# Substitutions in a minibinder against a biotin carboxyl carrier protein

A lysine set between two methionines, the usual point of biotin attachment in this protein family, marked one edge of the binding site. The target was the biotin carboxyl carrier protein subunit of acetyl-CoA carboxylase from a Bacteroidales bacterium, and the binder was a helical miniprotein of 93 residues. All structures and outcomes here were computed, and none was confirmed by experiment.

Target sequence: MEDQFNVNDQEQFVDFVIDNDVYRTTLNKTYKKRKPYEPHNPKKITSFMPGTIQEVFVAPGQEVTATTVLCILEAMKMKNLIFPPYNGVIKAINVTSGQMVPKNFVLIELE

Starting binder sequence: SEYEMYRRIQRVAREFLRRLGEEDEDEVYTFYQMLYNLLRELDIDPERVTAEKLLRLFRRAGFSNASEFMEFLMEGFERDREAFRRFLRRFFQ

This is the structural model for those sequences.
């Protein structure tokens, strides 16, 4: 089965075909601005999309590793397991089960 | 184990992003978090996912950066989960 891609010059999107279905994607061109120099902020773990916190598995003072599941963020009917970016100790839990959070909300802080 | 699967996707995503020249650690972290959870929800075997296959998909669609690629993946999942699962499974075969 062949996959086909078409680019529309007015909307900058790509079409592709799966099993006779045509899917249209949107390509967003975003200029990445150079970030200003800022002091390194506390180790804050933020939501990467808006959603609802289903469960929090950790507590302040707890040691965690990069493979420890901290909480579940449900978004788009996907249960997103949230891991820390590195090993650390939990400083603060800023959410509770059932809480709706916007994108970039600080969920959990590491020391 | 799930830990081994997560670590594999972490490594694959890092290599993929390195080849794109996208090495900002916050963006790398966000990308492999989203990729892992997407693959987990679609029940796609992490052992079949490689940086080369991700690059092939990325280049075939003409994306400019990893953010555009992740938007494509999320939109595919949201629009028709089962059709997208079949597409990715065949692609990673």
């Amino acid at each position: 089965m062949e996959d086909q891609f078409n680019v529309n010059d007015q909307e900058q999107f790509v079409d592709f075909v799966i099993d006779n279905d045509v899917y249209r994607t949107t390509l967003n061109k975003t200029y990445k601005k150079r970030k200003p120099y800022e002091p390194h902020n506390p180790k804050k773990i933020t939501s990467f999309m808006p959603g609802t916190i289903q469960e929090v598995f950790v507590a302040p003072g707890q040691e965690v590793t990069a493979t420890t599941v901290l909480c579940i963020l449900e978004a788009m009917k996907m249960k997103n397991l949230i891991f820390p970016p590195y090993n650390g100790v939990i400083k603060a839990i800023n959410v509770t089960s059932g809480q709706m959070v916007p994108k970039n909300f600080v969920l959990i802080e590491l020391e | 184990s799930e830990y081994e699967m997560y670590r594999r996707i972490q490594r694959v995503a890092r290599e993929f992003l390195r080849r794109l020249g996208e090495e900002d650690e916050d963006e790398v972290y966000t990308f492999y978090q989203m990729l892992y959870n997407l693959l987990r929800e679609l029940d796609i075997d992490p052992e079949r996912v490689t940086a080369e296959k991700l690059l092939r998909l990325f280049r075939r669609a003409g994306f400019s950066n990893a953010s555009e690629f992740m938007e494509f993946l999320m939109e595919g999942f949201e629009r028709d989960r089962e059709a997208f699962r079949r597409f990715l499974r065949r692609f990673f075969q």

In the starting model, the binder's second helix lay along the target's strand and loop from Met78 to Pro85, and its fourth helix reached the target's Met76 and Met78. Each round made a substitution in the template, meaning the best binder so far, and was judged against it.

1. Tyr32, in the binder's second helix, was changed to Gly, removing a ring that had only grazed target Pro85. The variant was predicted to bind far more weakly, and it could not be placed on the target with confidence. So slight a contact hardly explained this. More likely, flexible glycine destabilized the helix, or the ring had supported the binder's own fold.

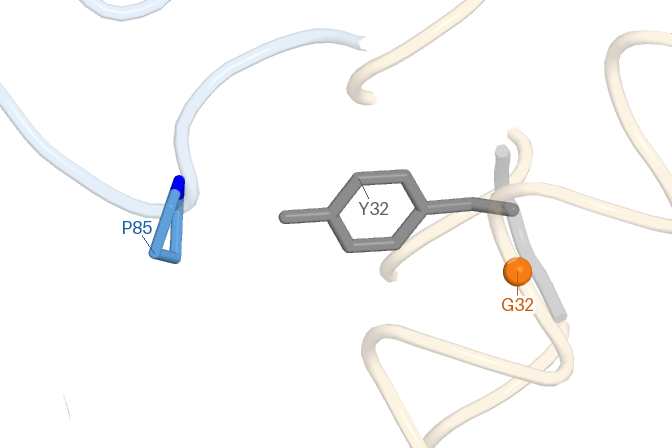
Binder Tyr32 to Gly near target Pro85, with the old side chain in gray, the new residue in orange and the target in blue. Here and below, any dashes link polar atoms that lie close in one sampled model; the description keeps to bonds found in a majority of the models.

2. Leu73 to Ile altered a fourth-helix residue that had no stable contact with the target. The design ranked lower. Isoleucine made no such contact either, but the binder shifted, losing the hydrogen bond from its Glu41 to the backbone of target Lys79 and the salt bridge from its Arg60 to target Asp3. Branching close to the backbone may have disturbed the packing between the binder's helices.

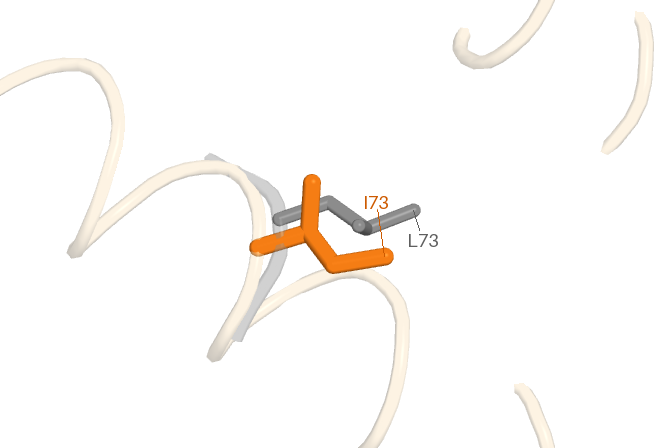
Binder Leu73 to Ile, with the old binder laid onto the new pose and no target residue near enough to draw.

3. Asp80, in a binder loop and without lasting target contact, was lengthened to Glu. The predicted effect was strongly negative. Glutamate found no steady partner, and in the shifted pose binder Asn37 packed against target Leu81 while binder Arg60 lost its salt bridge. These contacts did not account for the size of the drop; perhaps the shorter aspartate had helped to shape the loop.

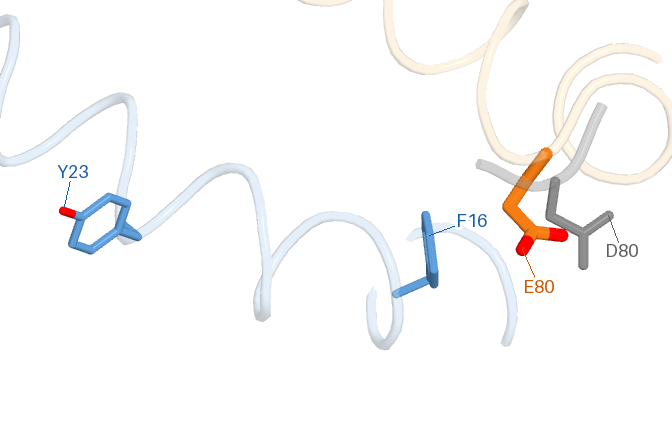
Binder Asp80 to Glu, with target Phe16 and Tyr23.

4. Glu41 to Lys reversed a charge in the second helix, where the glutamate had rested against target Met78 and hydrogen-bonded to the backbone of target Lys79. The modelled interaction got much weaker, and no reliable pose emerged. Lysine could not replace a carboxylate as a hydrogen-bond acceptor, and its charge was probably unwelcome near the target's Lys77 and Lys79.

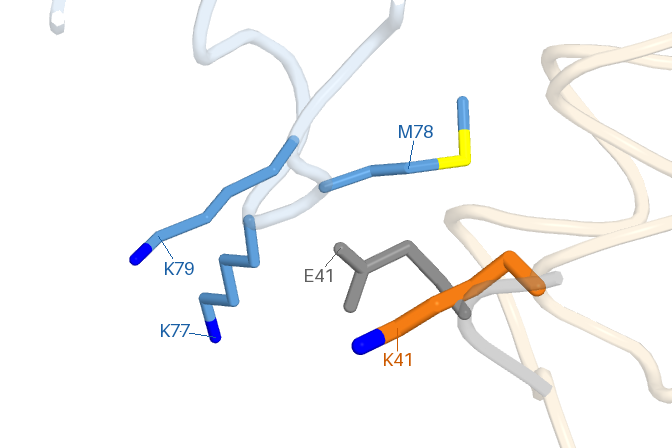
Binder Glu41 to Lys, with target Lys77, Met78 and Lys79.

5. Arg60, in the third helix, became Lys. The arginine had lain against target Asp3 and Phe5, engaging the aspartate through both a salt bridge and a backbone hydrogen bond. The ranking hardly moved, so the template stayed. Lysine kept no steady hold on the target, and binder Gln33 lost its packing against target Phe83 as the pose shifted. The arginine's links to the target's N-terminal end were apparently dispensable.

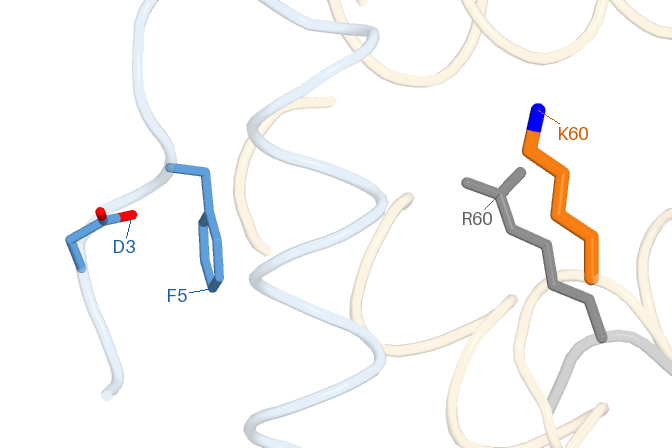
Binder Arg60 to Lys, with target Asp3 and Phe5.

6. The same Arg60, with its contacts to target Asp3 and Phe5, was next changed to Thr. This substitution was expected to hurt. Threonine had no persistent target contact, although the binder moved and its Thr30 met target Phe48. Since lysine had given up the same arginine contacts without penalty, threonine's poorer fit to a helix was the likelier cause.

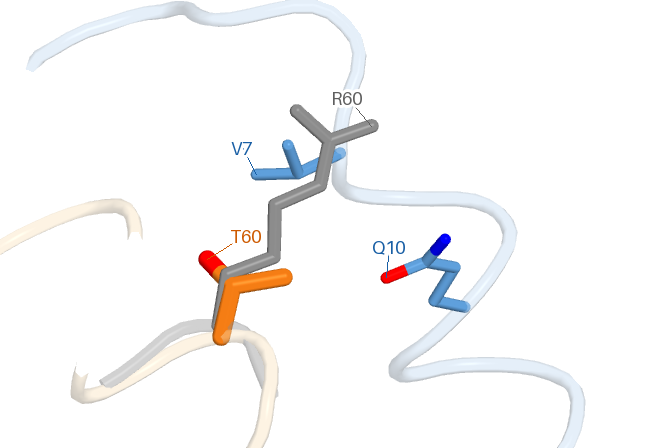
Binder Arg60 to Thr, with target Val7 and Gln10 and the old binder laid onto the new pose.

7. Tyr3 to Gly removed a first-helix ring that had leaned on target Thr67. The variant was predicted to bind more tightly and became the template. Glycine only brushed that threonine, while in the adjusted pose binder Asn37 gained packing against target Leu81 and binder Arg60 lost its salt bridge. Both changes had also accompanied the drop in round 3, so they could not explain the gain alone. Shedding bulk near the chain end, where glycine costs a helix little, may have let the binder settle better.

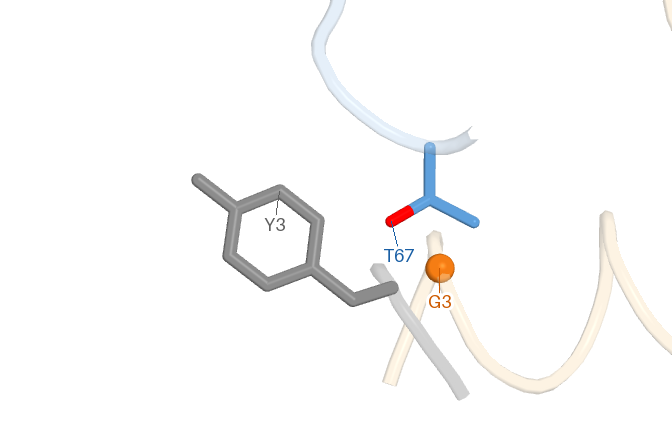
Binder Tyr3 to Gly, with target Thr67.

8. On the template now carrying Gly3, Tyr36 was changed to Phe, taking the hydroxyl off a second-helix ring that sat against target Phe83. The predicted effect was neutral, and tyrosine was retained. Phenylalanine met the same target residue, suggesting that the aromatic ring supplied the contact and the hydroxyl added little.

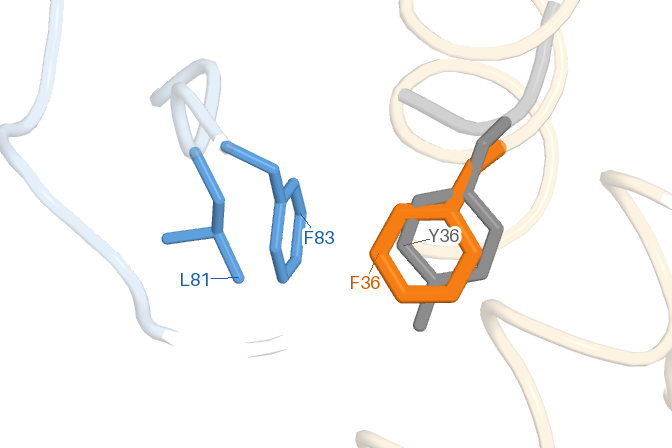
Binder Tyr36 to Phe, with target Leu81 and Phe83.

9. Met74, which reached from the binder's fourth helix to target Met76 and Met78, was replaced by Gln. The design ranked far lower. Glutamine still touched target Met76 but not Met78, and the shifted binder lost the packing of its Gln33 and Met34 against target Phe48. A polar amide, though similar in length, was probably a poor match for the greasy methionine pair.

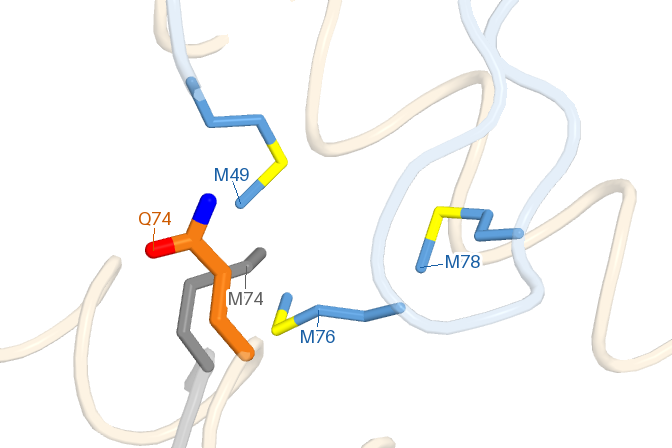
Binder Met74 to Gln, with target Met49, Met76 and Met78.

10. Asn37 to Phe came in the middle of the second helix, where the asparagine had fitted against target Asn80 and Leu81 and hydrogen-bonded to the latter's backbone. Predicted binding was far weaker, and the model found no convincing arrangement of the complex. A phenyl ring could not make that hydrogen bond and was probably too large to sit so close to the strand.

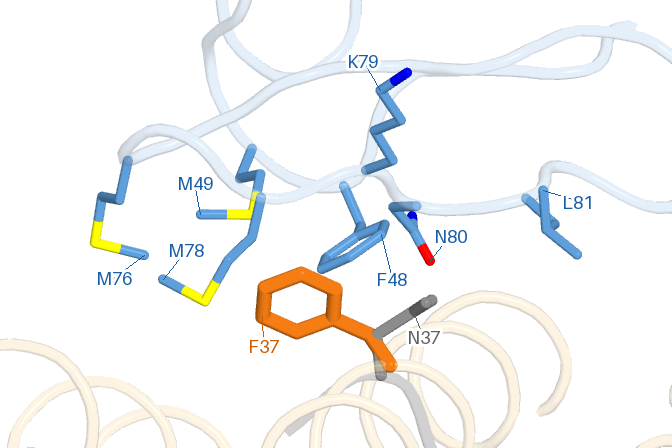
Binder Asn37 to Phe, with target residues including Phe48, Met78, Asn80 and Leu81.

11. Glu71, a fourth-helix residue touching target Asn28, became Leu. The modelled interaction stayed about as strong, and the substitution was not kept. Leucine lay against target Leu27 and Tyr31. As the pose changed, binder Leu38 met target Met78 and binder Phe77 and Glu78 met target Lys77, while binder Gln33 left target Phe48. The added packing seemed to trade one fit for another of similar worth.

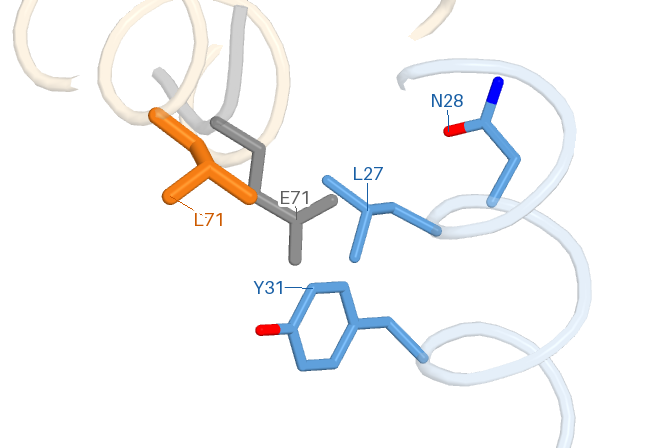
Binder Glu71 to Leu, with target Leu27, Asn28 and Tyr31.

12. Arg60 to Lys was tried again, now on the Gly3 template, where the arginine merely skimmed target Val7. The variant ranked about level and was set aside. Lysine formed a salt bridge with target Glu11 and touched target Val14, and a shift brought binder Arg79 to target Phe5 and binder Phe87 to target Phe13. Gaining a salt bridge here appeared to matter as little as losing one had, perhaps because water competed for the charges.

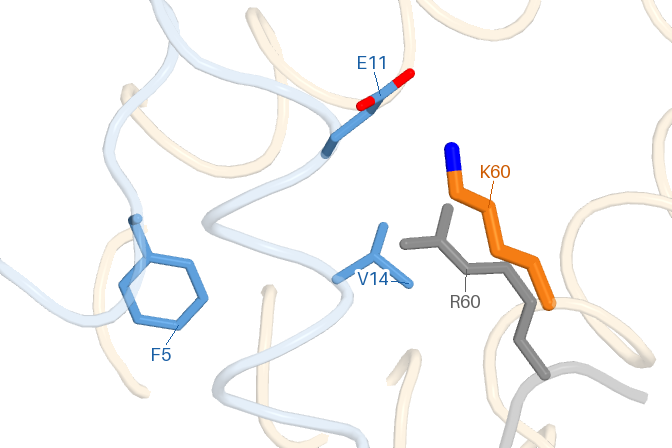
Binder Arg60 to Lys, with target Phe5, Glu11 and Val14.

13. Asp26, near the start of the second helix, was changed to His. The aspartate had touched target His40 and formed a hydrogen bond with it. The modelled interaction got stronger, and this design became the template. Histidine kept both kinds of contact in a shifted pose, so the reason was not evident from the contacts. Its ring may have fitted the target histidine better, or removing a charge may have eased repulsion within a very acidic stretch of the binder.

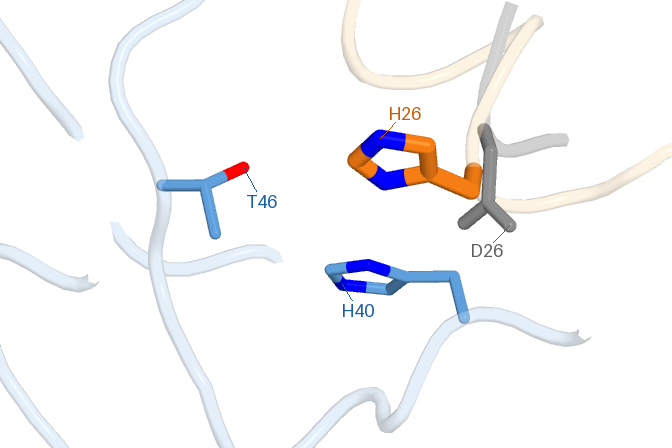
Binder Asp26 to His, with target His40 and Thr46.

14. With Gly3 and His26 in place, Tyr36 to Phe was repeated, the tyrosine still lying against target Phe83. Predicted binding was essentially unchanged, and the template stood. Phenylalanine preserved the contact, while a shift put binder Phe72 against target Phe16 and drew binder Tyr6 off target Thr67. Once more, either ring seemed adequate.

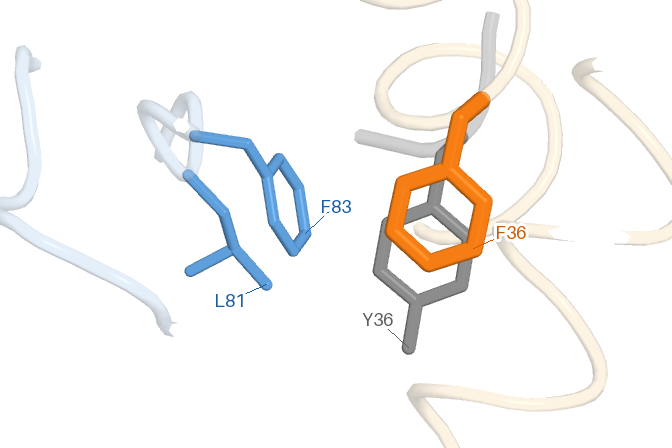
Binder Tyr36 to Phe, shown with target Leu81 and Phe83.

15. Phe87 to Thr shrank a fifth-helix side chain that had covered target Asp9, Gln10 and Phe13. It was expected neither to help nor to hurt, and was not carried forward. Threonine held on to target Phe13 only, but binder Leu57 now reached that ring too, and binder Phe72 met target Phe16 and Asn20. This repacking may have made up for the lost surface.

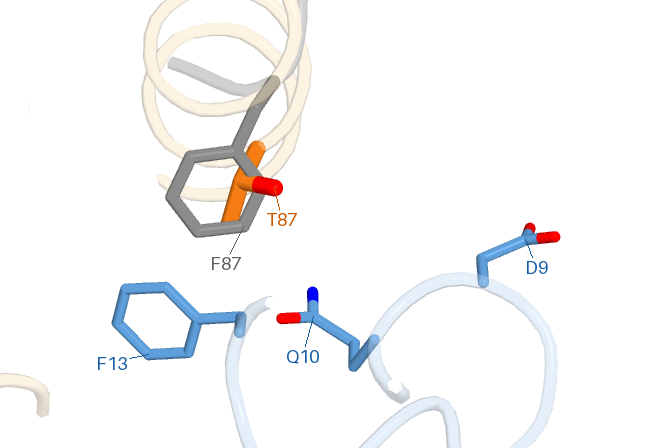
Binder Phe87 to Thr, with target Asp9, Gln10 and Phe13.

16. Arg11, in the first helix and with no regular partner on the target, was switched to Glu. The design ranked alongside the template, which was kept. Glutamate also stayed clear of the target, so the charge reversal was probably too remote to matter.

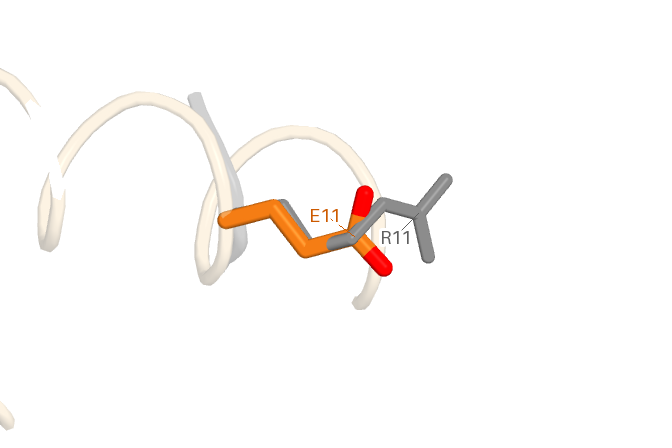
Binder Arg11 to Glu, with no target residue near enough to draw.

17. Gln33 to Leu replaced a second-helix amide that had nestled against target Phe48 and Ile82 and hydrogen-bonded to the backbone of target Phe83. The predicted effect was negligible, and glutamine stayed. Leucine kept the packing without the hydrogen bond, and binder Tyr6 slipped off target Thr67. A better match to the nonpolar neighbours may have offset the missing bond.

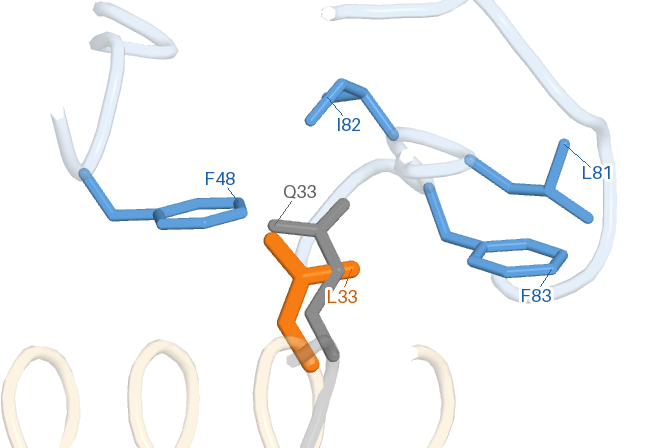
Binder Gln33 to Leu, with target Phe48, Leu81, Ile82 and Phe83.

18. Arg56, a third-helix residue without sustained target contact, became Glu. The modelled interaction was much the same, leaving the template in place. Glutamate did not engage the target either, although a shift brought binder Phe72, Glu75 and Ala83 against target Phe16, Tyr23 and Phe13, respectively. Extra contacts with the target's N-terminal region again seemed to count for little.

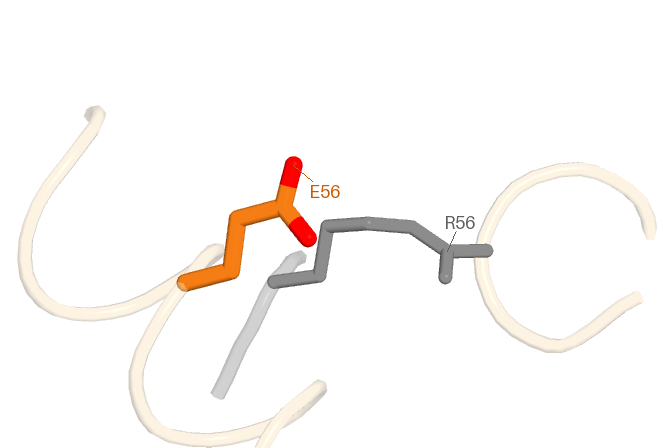
Binder Arg56 to Glu, with no target residue close enough to show.

19. Ser64 to Arg put a long, charged side chain in a binder loop, where serine had made no consistent target contact. The ranking showed no real change, and the substitution was not adopted. The pose moved, but arginine only glanced off target Leu27, presumably too lightly to contribute.

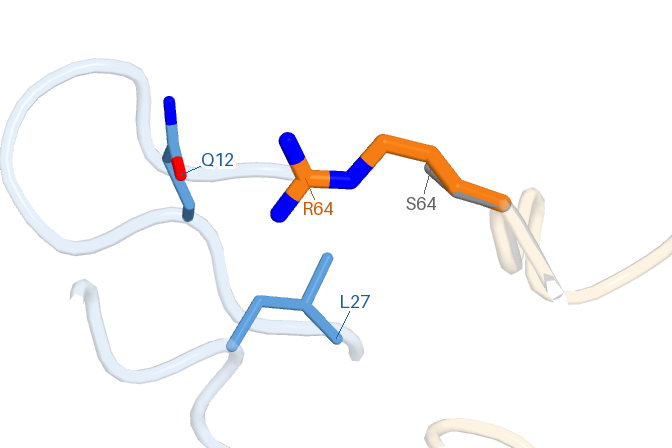
Binder Ser64 to Arg, with target Gln12 and Leu27 and the old binder laid onto the new pose.

The best design was the one from round 13, carrying Tyr3 to Gly and Asp26 to His. It ranked far higher than the starting binder, and its interface was predicted with confidence.

Final binder sequence: SEGEMYRRIQRVAREFLRRLGEEDEHEVYTFYQMLYNLLRELDIDPERVTAEKLLRLFRRAGFSNASEFMEFLMEGFERDREAFRRFLRRFFQ

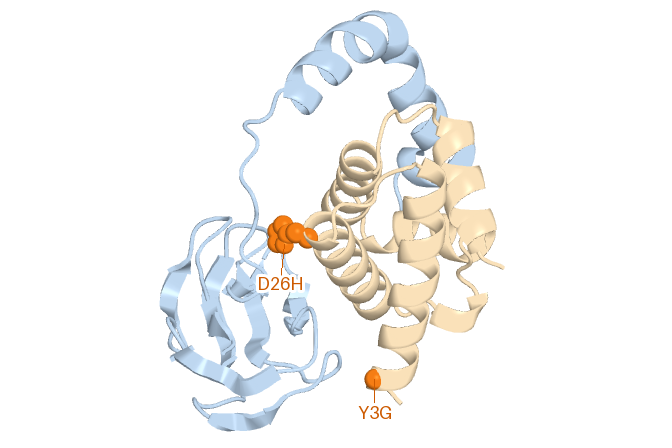
The whole final complex, with the target in pale blue, the binder in pale orange and the substitutions Tyr3 to Gly and Asp26 to His as orange spheres.

Overall, the predictions favored a helix that read the target's exposed backbone while covering the nonpolar side chains beside it. Binder Glu41 and Asn37 hydrogen-bonded to the backbone of target Lys79 and Leu81, respectively, and the models preferred that acid to lysine and that small amide to phenylalanine. Binder Tyr29, never varied, bonded to the backbone of target Phe83 and lay over target Phe83 to Pro85. Binder position 36 accepted either Tyr or Phe against target Phe83, and position 33 either Gln or Leu against target Phe48 and Ile82. The target's Met76 and Met78 were better served by nonpolar methionine than by glutamine at binder position 74.

At the margins, the predictions favored glycine over tyrosine at binder position 3 and histidine over aspartate at position 26, opposite target His40. They were largely indifferent to charge at binder positions 11 and 56 and to added contacts with the target's N-terminal region. Besides a positive charge at 41, bulk at 37 and polarity at 74, they disfavored Gly32, Thr60, Ile73 and Glu80 in the binder, which suggested that residues shaping its helices and loops deserved as much care as those touching the target.